A phenylalanine, one of an adjacent pair on a helix, is the landmark of this site on GL14574, a protein from Drosophila persimilis. Nearby lie strands rich in valine, leucine and isoleucine. The binder is a 94-residue miniprotein. All structures and binding effects here are model predictions, and experiments might tell a different story.

Target sequence: MGDVHKLERILILDYDVHHGQGTQRFFYNDPRVLYFSIHRFEHGAFWPHLQESDYHAIGEGPGLGFNFNVPLNETGMGDGDYMAIFQQLLLPVAMEYQPELIIVSAGYDAALGCPEGEMQVTPAFYAHLLNPLLRLADSRVAVVLVLLT

Starting binder: GDLEIYEDDDGTLYLRYDDDDDNEYEVEVVNDDDDDDIFVISIYIRKDDDDDEELAERIIRNLVEGLLDFLSNDGKLTPRSIVDIVAKVLKKVN

Computed backbone of the complex, before any changes:
């Protein structure tokens, strides 16, 4: 108790339907930050219309392998689709990484009834996301950023 | 901008902040009952206009930087120190 602690592994989970390209760029060469984004892409036809939002963008230099995009090329995806991505991609990646801090950027524009997102994610899915993340070994802080309009 | 910090009967700390651009922030910091090292920080933002991805990105960037700086200077994470860090972040991203 009382030892100096440094954060060496930070997971940012971004599932706002818009790709967080600014967040990606800021941490792109930083191996202390794993950026994982699930976003509407439609082969580049959805904002921000950048190839850096595609799955090929995996970081650079020391940060190579610490950027993880899941671009969605179809609309109308719902709880089952997002949970499958979560269970099959996010959770294995997070369990291997062993984050000490988890930041969740939780936009509700993927929610059912939001015209901009054109997805069908329910409030029940948003509530279920946090429980497995909080139970990752030795995670000390979880942040949920929720944007309301 | 007005900033208010308060605590409920369960020990949960809250922060309310209204910035100069009519954004209203409500922050909740919960320490997990089963694990004193787990904190859940919820930041709710109400805007007059459509969502601004840049605001969320600025908050995330500054929060990461603030937490890293705090811990590199031998800071100890508590609900109060976390609320103080978030308050500084919210004032800075304006």
């Amino acid at each position: 108790m009382g030892d100096v602690h440094k954060l060496e592994r930070i997971l940012i989970l971004d599932y706002d339907v818009h790709h967080g390209q600014g967040t990606q760029r800021f941490f792109y060469n930083d191996p202390r930050v794993l950026y994982f984004s699930i976003h509407r892409f439609e082969h580049g036809a959805f904002w921000p219309h950048l190839q850096e939002s595609d799955y090929h963008a995996i970081g650079e230099g020391p940060g190579l392998g610490f950027n993880f995009n899941v671009p969605l090329n179809e609309t109308g995806m719902g709880d089952g689709d997002y949970m499958a991505i979560f269970q099959q991609l996010l959770l294995p990646v997070a369990m291997e990484y062993q984050p000490e801090l988890i930041i969740v950027s939780a936009g509700y524009d993927a929610a059912l009834g939001c015209p901009e997102g054109e997805m069908q994610v329910t409030p029940a899915f948003y509530a279920h996301l946090l429980n497995p993340l909080l139970r990752l070994a030795d995670s000390r802080v979880a942040v949920v950023l929720v944007l309301l309009t | 901008g007005d900033l208010e910090i308060y605590e409920d009967d369960d020990g949960t700390l809250y922060l309310r902040y209204d910035d100069d651009d009519d954004n209203e922030y409500e922050v909740e910091v919960v320490n997990d009952d089963d694990d004193d090292d787990i904190f859940v920080i919820s930041i709710y933002i109400r805007k007059d206009d459509d969502d601004d991805e840049e605001l969320a990105e600025r908050i995330i960037r500054n929060l990461v930087e603030g937490l890293l700086d705090f811990l590199s200077n031998d800071g100890k994470l508590t609900p109060r120190s976390i609320v103080d860090i978030v308050a500084k972040v919210l004032k800075k991203v304006n």

The binder's fourth strand pairs backbone to backbone with the target's last strand, from Arg140 to Leu148. Its first helix lies across the target's Ile10, Ile12, Phe26, Phe27, Leu101 and Ile103. Each trial mutates the working design, the best binder so far, which changes only when a variant improves on it.

The first trial combines L13Y, Y44E and R46K. The binder's Leu13 has no steady target contact, Tyr44 rests on the target's Val146 and Leu148, and Arg46 grazes Leu148. After these mutations, predicted affinity is about level with the working design. Tyr13 stays out of contact and Glu44 largely lets go, while Lys46 settles on Leu148. The tyrosine ring at 44 may be dispensable, or the lysine may compensate.

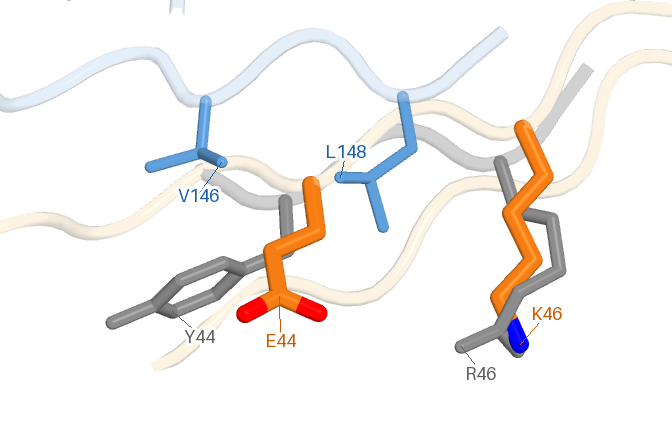
Y44E and R46K beside the target's Val146 and Leu148, with old side chains gray, new ones orange and target residues blue. Throughout, dashed lines are the polar contacts of just the one model drawn; only those that persist from model to model count as bonds in the text.

Trial 2 pairs D37N with I45V. The loop residue Asp37 brushes the target's Ser139 to Val141; Ile45, on the pairing strand, makes backbone hydrogen bonds with target Val146 and Leu148 and packs against Leu147. This form is predicted to perform on a par with the working design. The pose shifts: Val45 bonds to Leu147 and Thr149, one residue further along, and Asn37 meets Arg140 and the Val141 backbone. Apparently the strand can pair in either register.

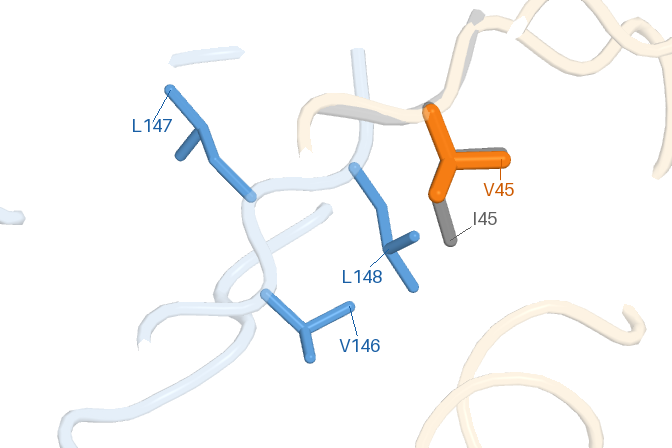
I45V near target Val146, Leu147 and Leu148, with the old binder laid onto the new pose.

Trial 3 takes D37N alone, removing a charge at the fringe of the target's Ser139 and Arg140. The variant is expected to grip about as tightly. Asn37 leans on Ser139, and the binder's Glu65 leaves target Phe26. The charge at 37 seems to matter little here.

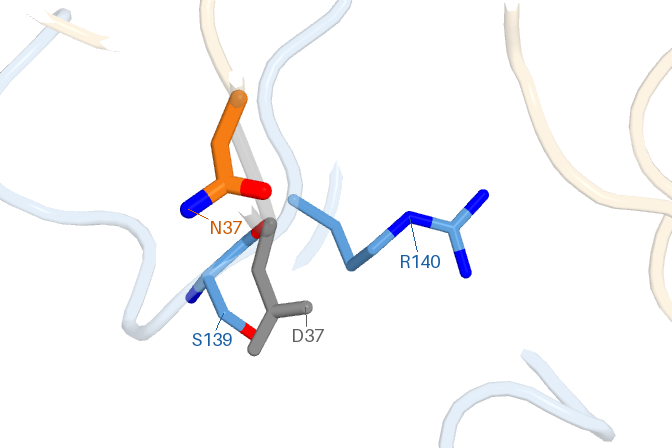
D37N beside target Ser139 and Arg140.

Trial 4 makes I60L and K76T. Ile60, on the first helix, sits against the target's Ile12 and Leu145, while the loop residue Lys76 has no lasting partner. As far as predicted binding goes, the pair is neutral. Leu60 touches target Ser105 instead, and Thr76 stays clear. Reshaping a hydrophobic side chain of the same size plausibly just trades contacts.

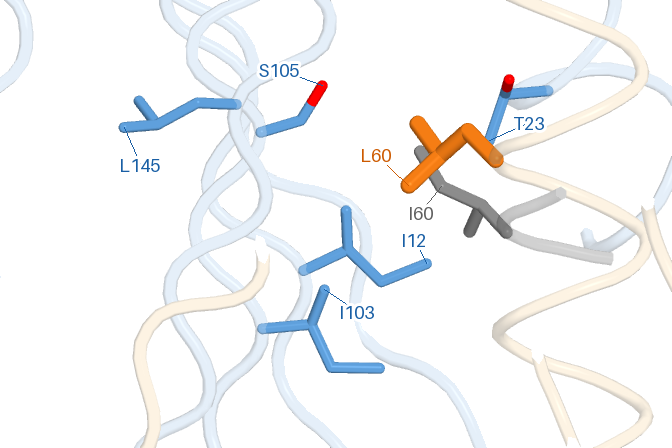
I60L among target Ile12, Ile103, Ser105 and Leu145.

Trial 5 brings S42L, I43R and V64Y. Ser42 skims the target's Val144; Ile43 bonds to the backbone of Val144 and Val146 and packs against Leu145; Val64 nestles against target Phe27 and Ile103. The predicted binding outlook is strongly negative. No reliable pose emerges, so there are no new contacts to read. A charge among hydrophobic strand residues or a ring in a valine's space could each be responsible.

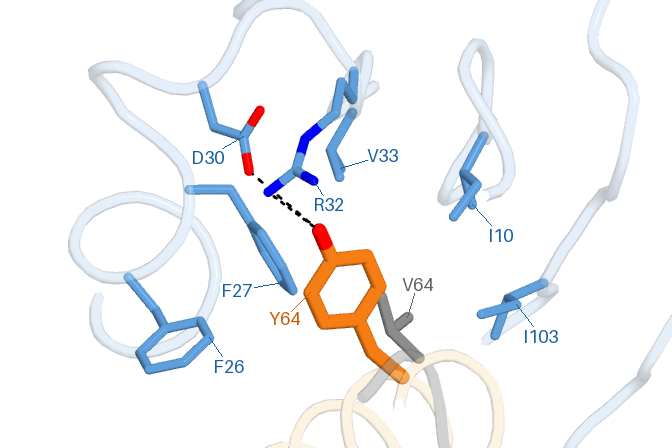
V64Y near target Phe26, Phe27 and Ile103.

Trial 6 is I45A, trimming the side chain that lies on the target's Leu147. Afterwards, computed affinity is essentially unchanged. Ala45 loses that packing but makes backbone bonds to Leu147 and Thr149, suggesting that this position works mainly through its main chain.

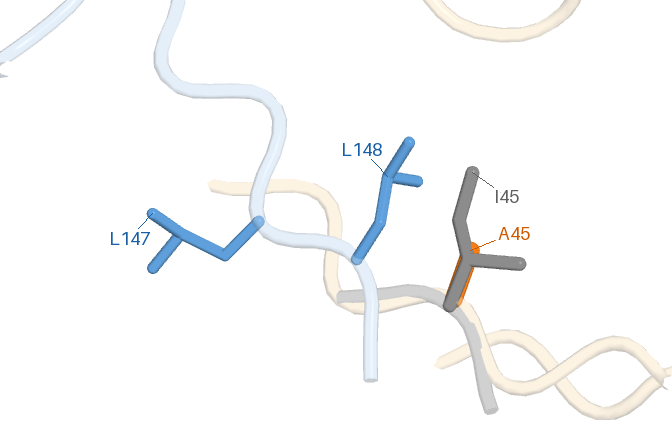
I45A near target Leu147 and Leu148, with the old binder laid onto the new pose.

Trial 7 alters the first helix with E53A, A56L and L63N. Glu53 hydrogen-bonds to the target's His18, Ala56 just reaches Leu145, and Leu63 presses on Val143. This form is predicted to perform far worse than the working design. Its placement on the target is uncertain. A lost hydrogen bond, crowding at 56 and a polar amide against valine are all plausible causes.

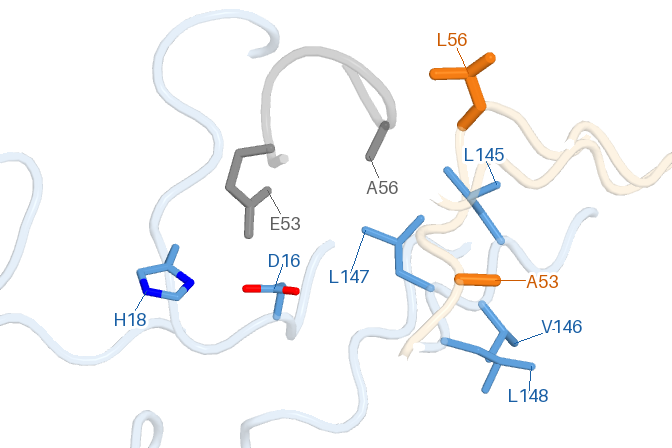
E53A and A56L near target His18 and Leu145, with the variant laid onto the earlier design's pose.

Trial 8 tries I43M and K47R. Ile43 pairs with the target strand and covers Leu145, while Lys47 barely reaches target Leu148 and Thr149. The modelled grip is about as tight as before. Met43 makes its backbone bonds with Leu145 and Leu147, and Arg47 remains peripheral. A hydrophobic residue of similar bulk seems acceptable at 43.

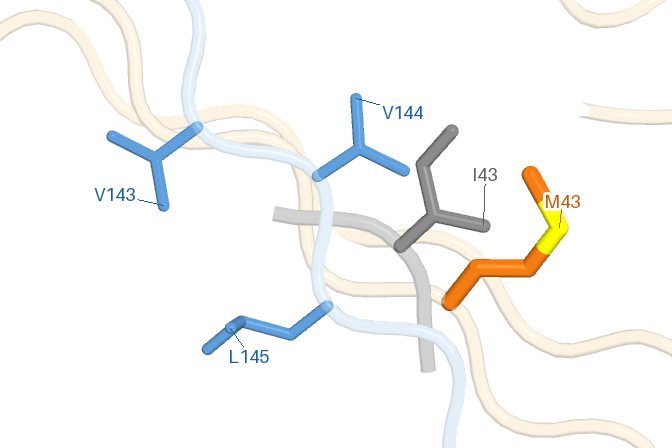
I43M beside target Val143, Val144 and Leu145.

Trial 9 combines Y44P, I45V and R61M. Tyr44 and Ile45 lie along the target's Val146 to Leu148, and the helix residue Arg61 leans on target Phe26. For predicted binding the set is beneficial, and it becomes the working design. The pose shifts, with Val45 bonding to Leu147 and Thr149 and Pro44 scarcely in contact. Met61 spreads over target Thr23, Phe26 and Phe27, while the binder's Leu68 and Leu71 leave target Leu7. Uncharged, flexible methionine should suit that aromatic patch, but proline may also influence the register, and neither is tested alone.

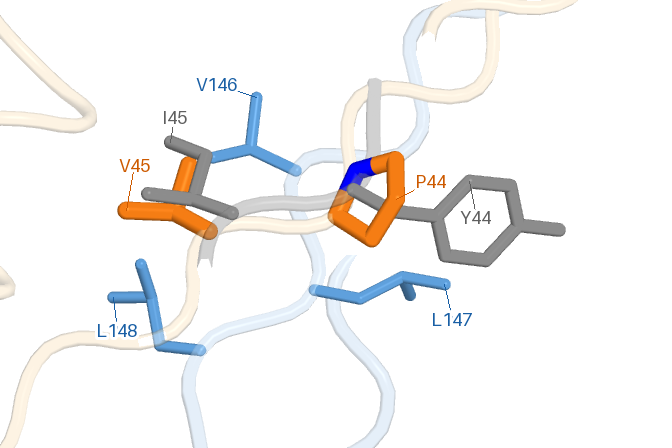
I45V and Y44P along target Val146 to Leu148, with the old binder laid onto the new pose.

Trial 10 makes I43V and L77F. Ile43 now pairs with the target's Leu145 and Leu147, and the loop residue Leu77 touches target Leu101. The computed outlook for binding is sharply negative. Val43 loses its steady backbone bonds, whereas Phe77 keeps Leu101 and adds Arg140. Loosened strand pairing is the likelier cause, though the two mutations are not separated.

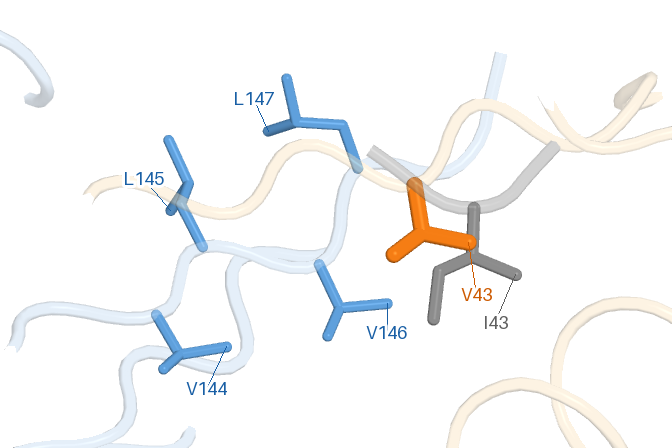
I43V opposite target Val144 to Leu147.

Trial 11 is V40F, on the pairing strand, where valine only grazes the target's Val143. After this mutation, the binder shows a predicted gain in affinity, and Phe40 is carried forward. The ring packs against target Ala124 and Val143, and the binder's Ile43 and Leu63 gain contacts with target Val146 and Val144. The larger side chain probably covers hydrophobic surface that valine cannot reach.

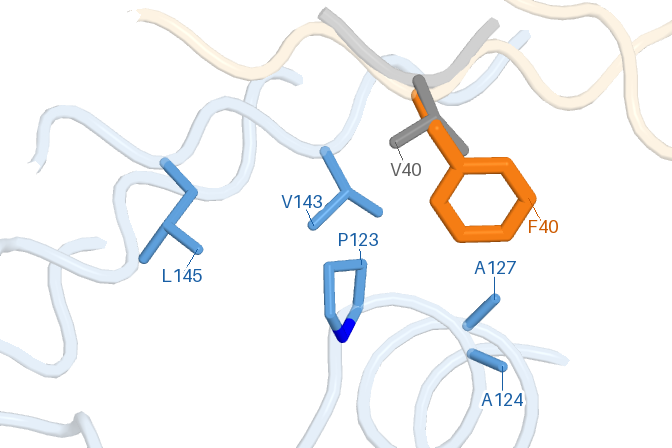
V40F among target Pro123, Ala124, Ala127 and Val143.

Trial 12 is S72Y, replacing a helix serine that sits against the target's Glu8. This form is predicted to perform far worse than the working design. Tyr72 meets target Lys6 instead, and the binder's Met61 and Val64 lose target Phe27 and Ile10, although other contacts form. A rigid ring here may disturb how the helix is seated.

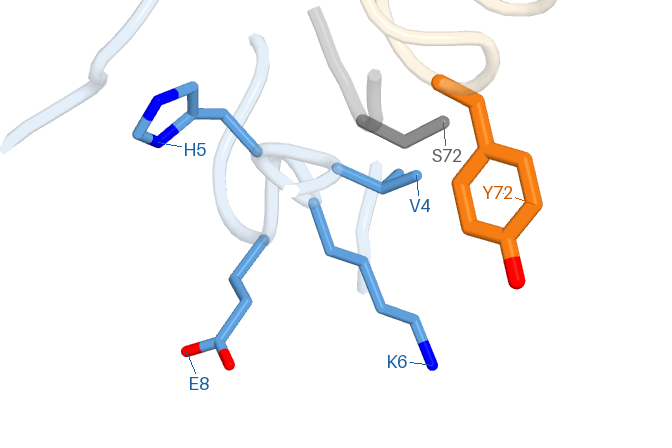
S72Y near target Lys6 and Glu8.

Trial 13 brings F40Y, A56S and L68F. Phe40 covers the target's Ala124 and Val143, Ala56 touches Val146, and Leu68 lies against Glu8, Ile10 and Arg32. The variant is expected to grip less tightly. The pose shifts, Tyr40 loses steady contact, Ser56 hardly engages, and Phe68 trades Glu8 for Leu7. Binder Lys47 gains salt bridges to target Asp16 and Asp109, but backbone bonds to Val141 go. Hydroxyl groups at two hydrophobic contacts may be part of the cost.

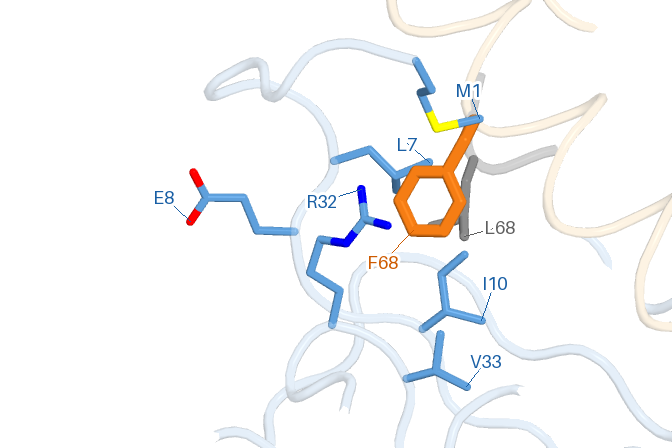
L68F among target Leu7, Glu8, Ile10 and Arg32.

Trial 14 makes R46N, E57A and E65D. Arg46 brushes the target's Thr149, Glu57 hydrogen-bonds to the backbone of Gly22 and Thr23, and Glu65 lies on Phe26 and Phe27. As far as predicted binding goes, the set is detrimental. Asn46 stays marginal, Ala57 packs but cannot make those bonds, and Asp65 falls out of contact. The pose shifts and pairing with target Val141 is lost. One or both glutamates may help hold the helix in place.

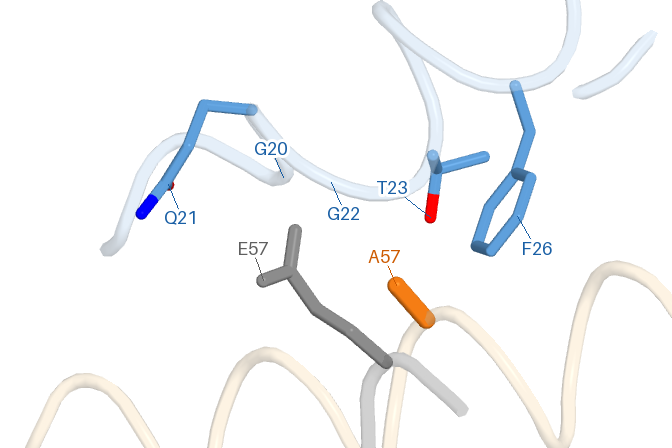
E57A beside target Gly22, Thr23 and Phe26.

Trial 15 pairs I60F with S72K. In the current pose Ile60 touches the target's Val144, and Ser72 meets Glu8. The predicted binding outlook is positive, and both mutations enter the working design. Phe60 spans target Ile12, Ile103, Ser105 and Val144, while Lys72 keeps the Glu8 contact. The ring plausibly fills a hollow better than isoleucine or leucine. Flexible, positive lysine may also suit its acidic neighbour, though no salt bridge appears, so the credit cannot be divided.

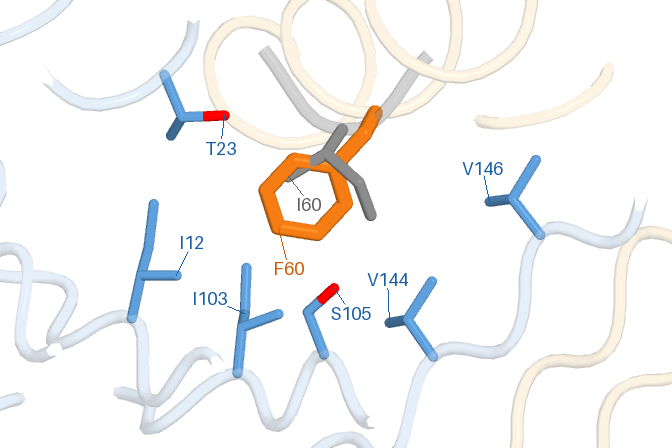
I60F among target Ile12, Ile103, Ser105 and Val144.

Trial 16 combines D35N, L77F and K92R. Asp35, in a loop, forms a salt bridge with the target's Arg135; Leu77 touches Leu101 and Arg140; Lys92, on the second helix, has no steady partner. Afterwards, predicted affinity is roughly at parity. Asn35 gives up the bridge, Phe77 keeps only Arg140, and Arg92 stays clear. The bridge seems dispensable, and tolerance of Phe77 here points further toward I43V as the trouble in trial 10.

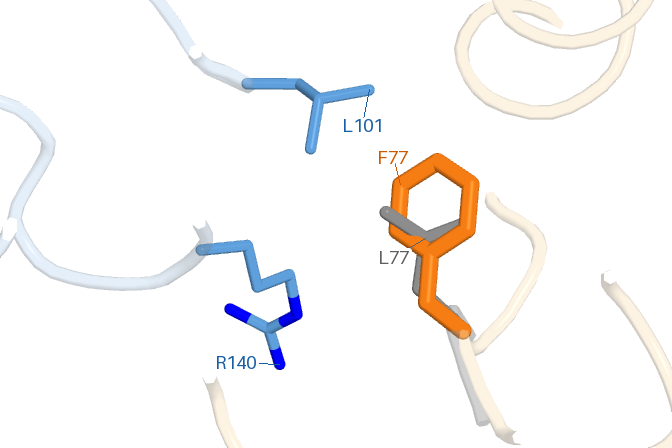
L77F beside target Leu101 and Arg140.

Trial 17 makes E53K, I59E and F60M along the first helix. Glu53 now only skirts the target's Leu148, Ile59 packs against Val146, and Phe60 occupies the hollow by Ile12. This form is predicted to perform far worse than the working design. Lys53 finds target His18 and Trp47, but Glu59 loses its contact and Met60 no longer reaches Ile12. Thinner hydrophobic packing probably outweighs the new contacts.

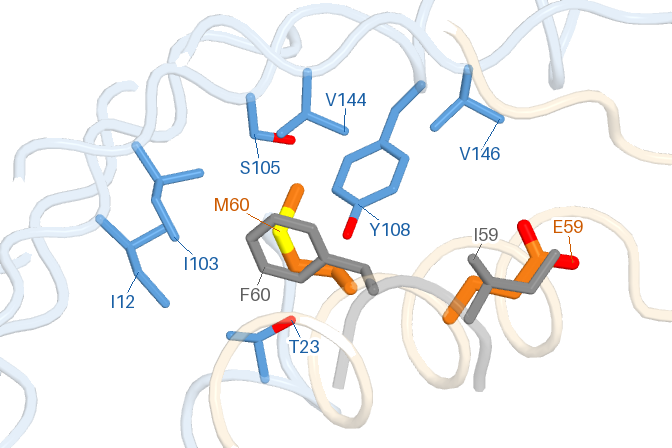
F60M and I59E near target Ile12, Ile103, Val144 and Val146.

Trial 18 tries F40M and I41V. Phe40 rests on the target's Val143, while Ile41 bonds to the backbone of Val143 and Leu145 and packs against Val144. The modelled grip is much weaker. Both new residues keep the same partners, so the local contacts do not explain the drop. Smaller side chains may pack less fully, and elsewhere binder Glu65 loses its salt bridge to target Arg32.

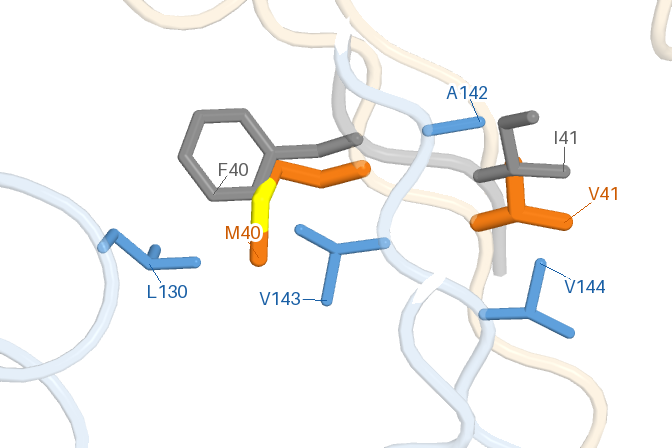
I41V and F40M along target Ala142, Val143 and Val144.

The best design overall comes from trial 15 and carries V40F, Y44P, I45V, I60F, R61M and S72K. It is predicted to bind far better than the starting binder, with a confidently modelled interface.

Final binder: GDLEIYEDDDGTLYLRYDDDDDNEYEVEVVNDDDDDDIFFISIPVRKDDDDDEELAERIFMNLVEGLLDFLKNDGKLTPRSIVDIVAKVLKKVN

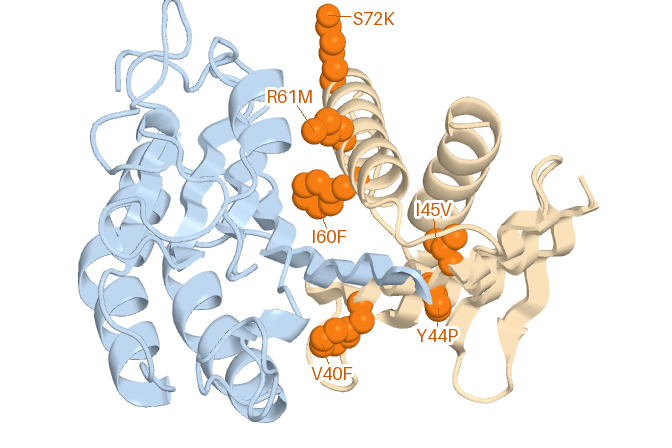
The whole final complex, with the target pale blue, the binder pale orange and side chains that differ from the start as orange spheres.

For this target, the predictions favor a strand that pairs with Val141 through Thr149, using the backbone of binder positions 37, 39, 41, 43 and 45. They favor phenylalanine at 40, the one gain traced to a single mutation, and full-sized hydrophobic residues at 41 and 43. The side chains at 44 and 45 look more forgiving.

On the binder's helix, the favored arrangement has phenylalanine at 60 against target Ile12 and Ile103, methionine at 61 against Phe26, and aliphatic residues at 59, 63, 64 and 68. At the margins it has glutamate at 57 and 65, and lysine at 72 beside target Glu8.

The predictions argue against tyrosine at 72. Less certainly, because those mutations come in groups, they argue against polar or charged groups at 40, 43, 56, 59 and 63, valine at 41 or 43, and rings at 64 or 68. New salt bridges at the rim do not appear to make up for lost strand pairing and hydrophobic packing.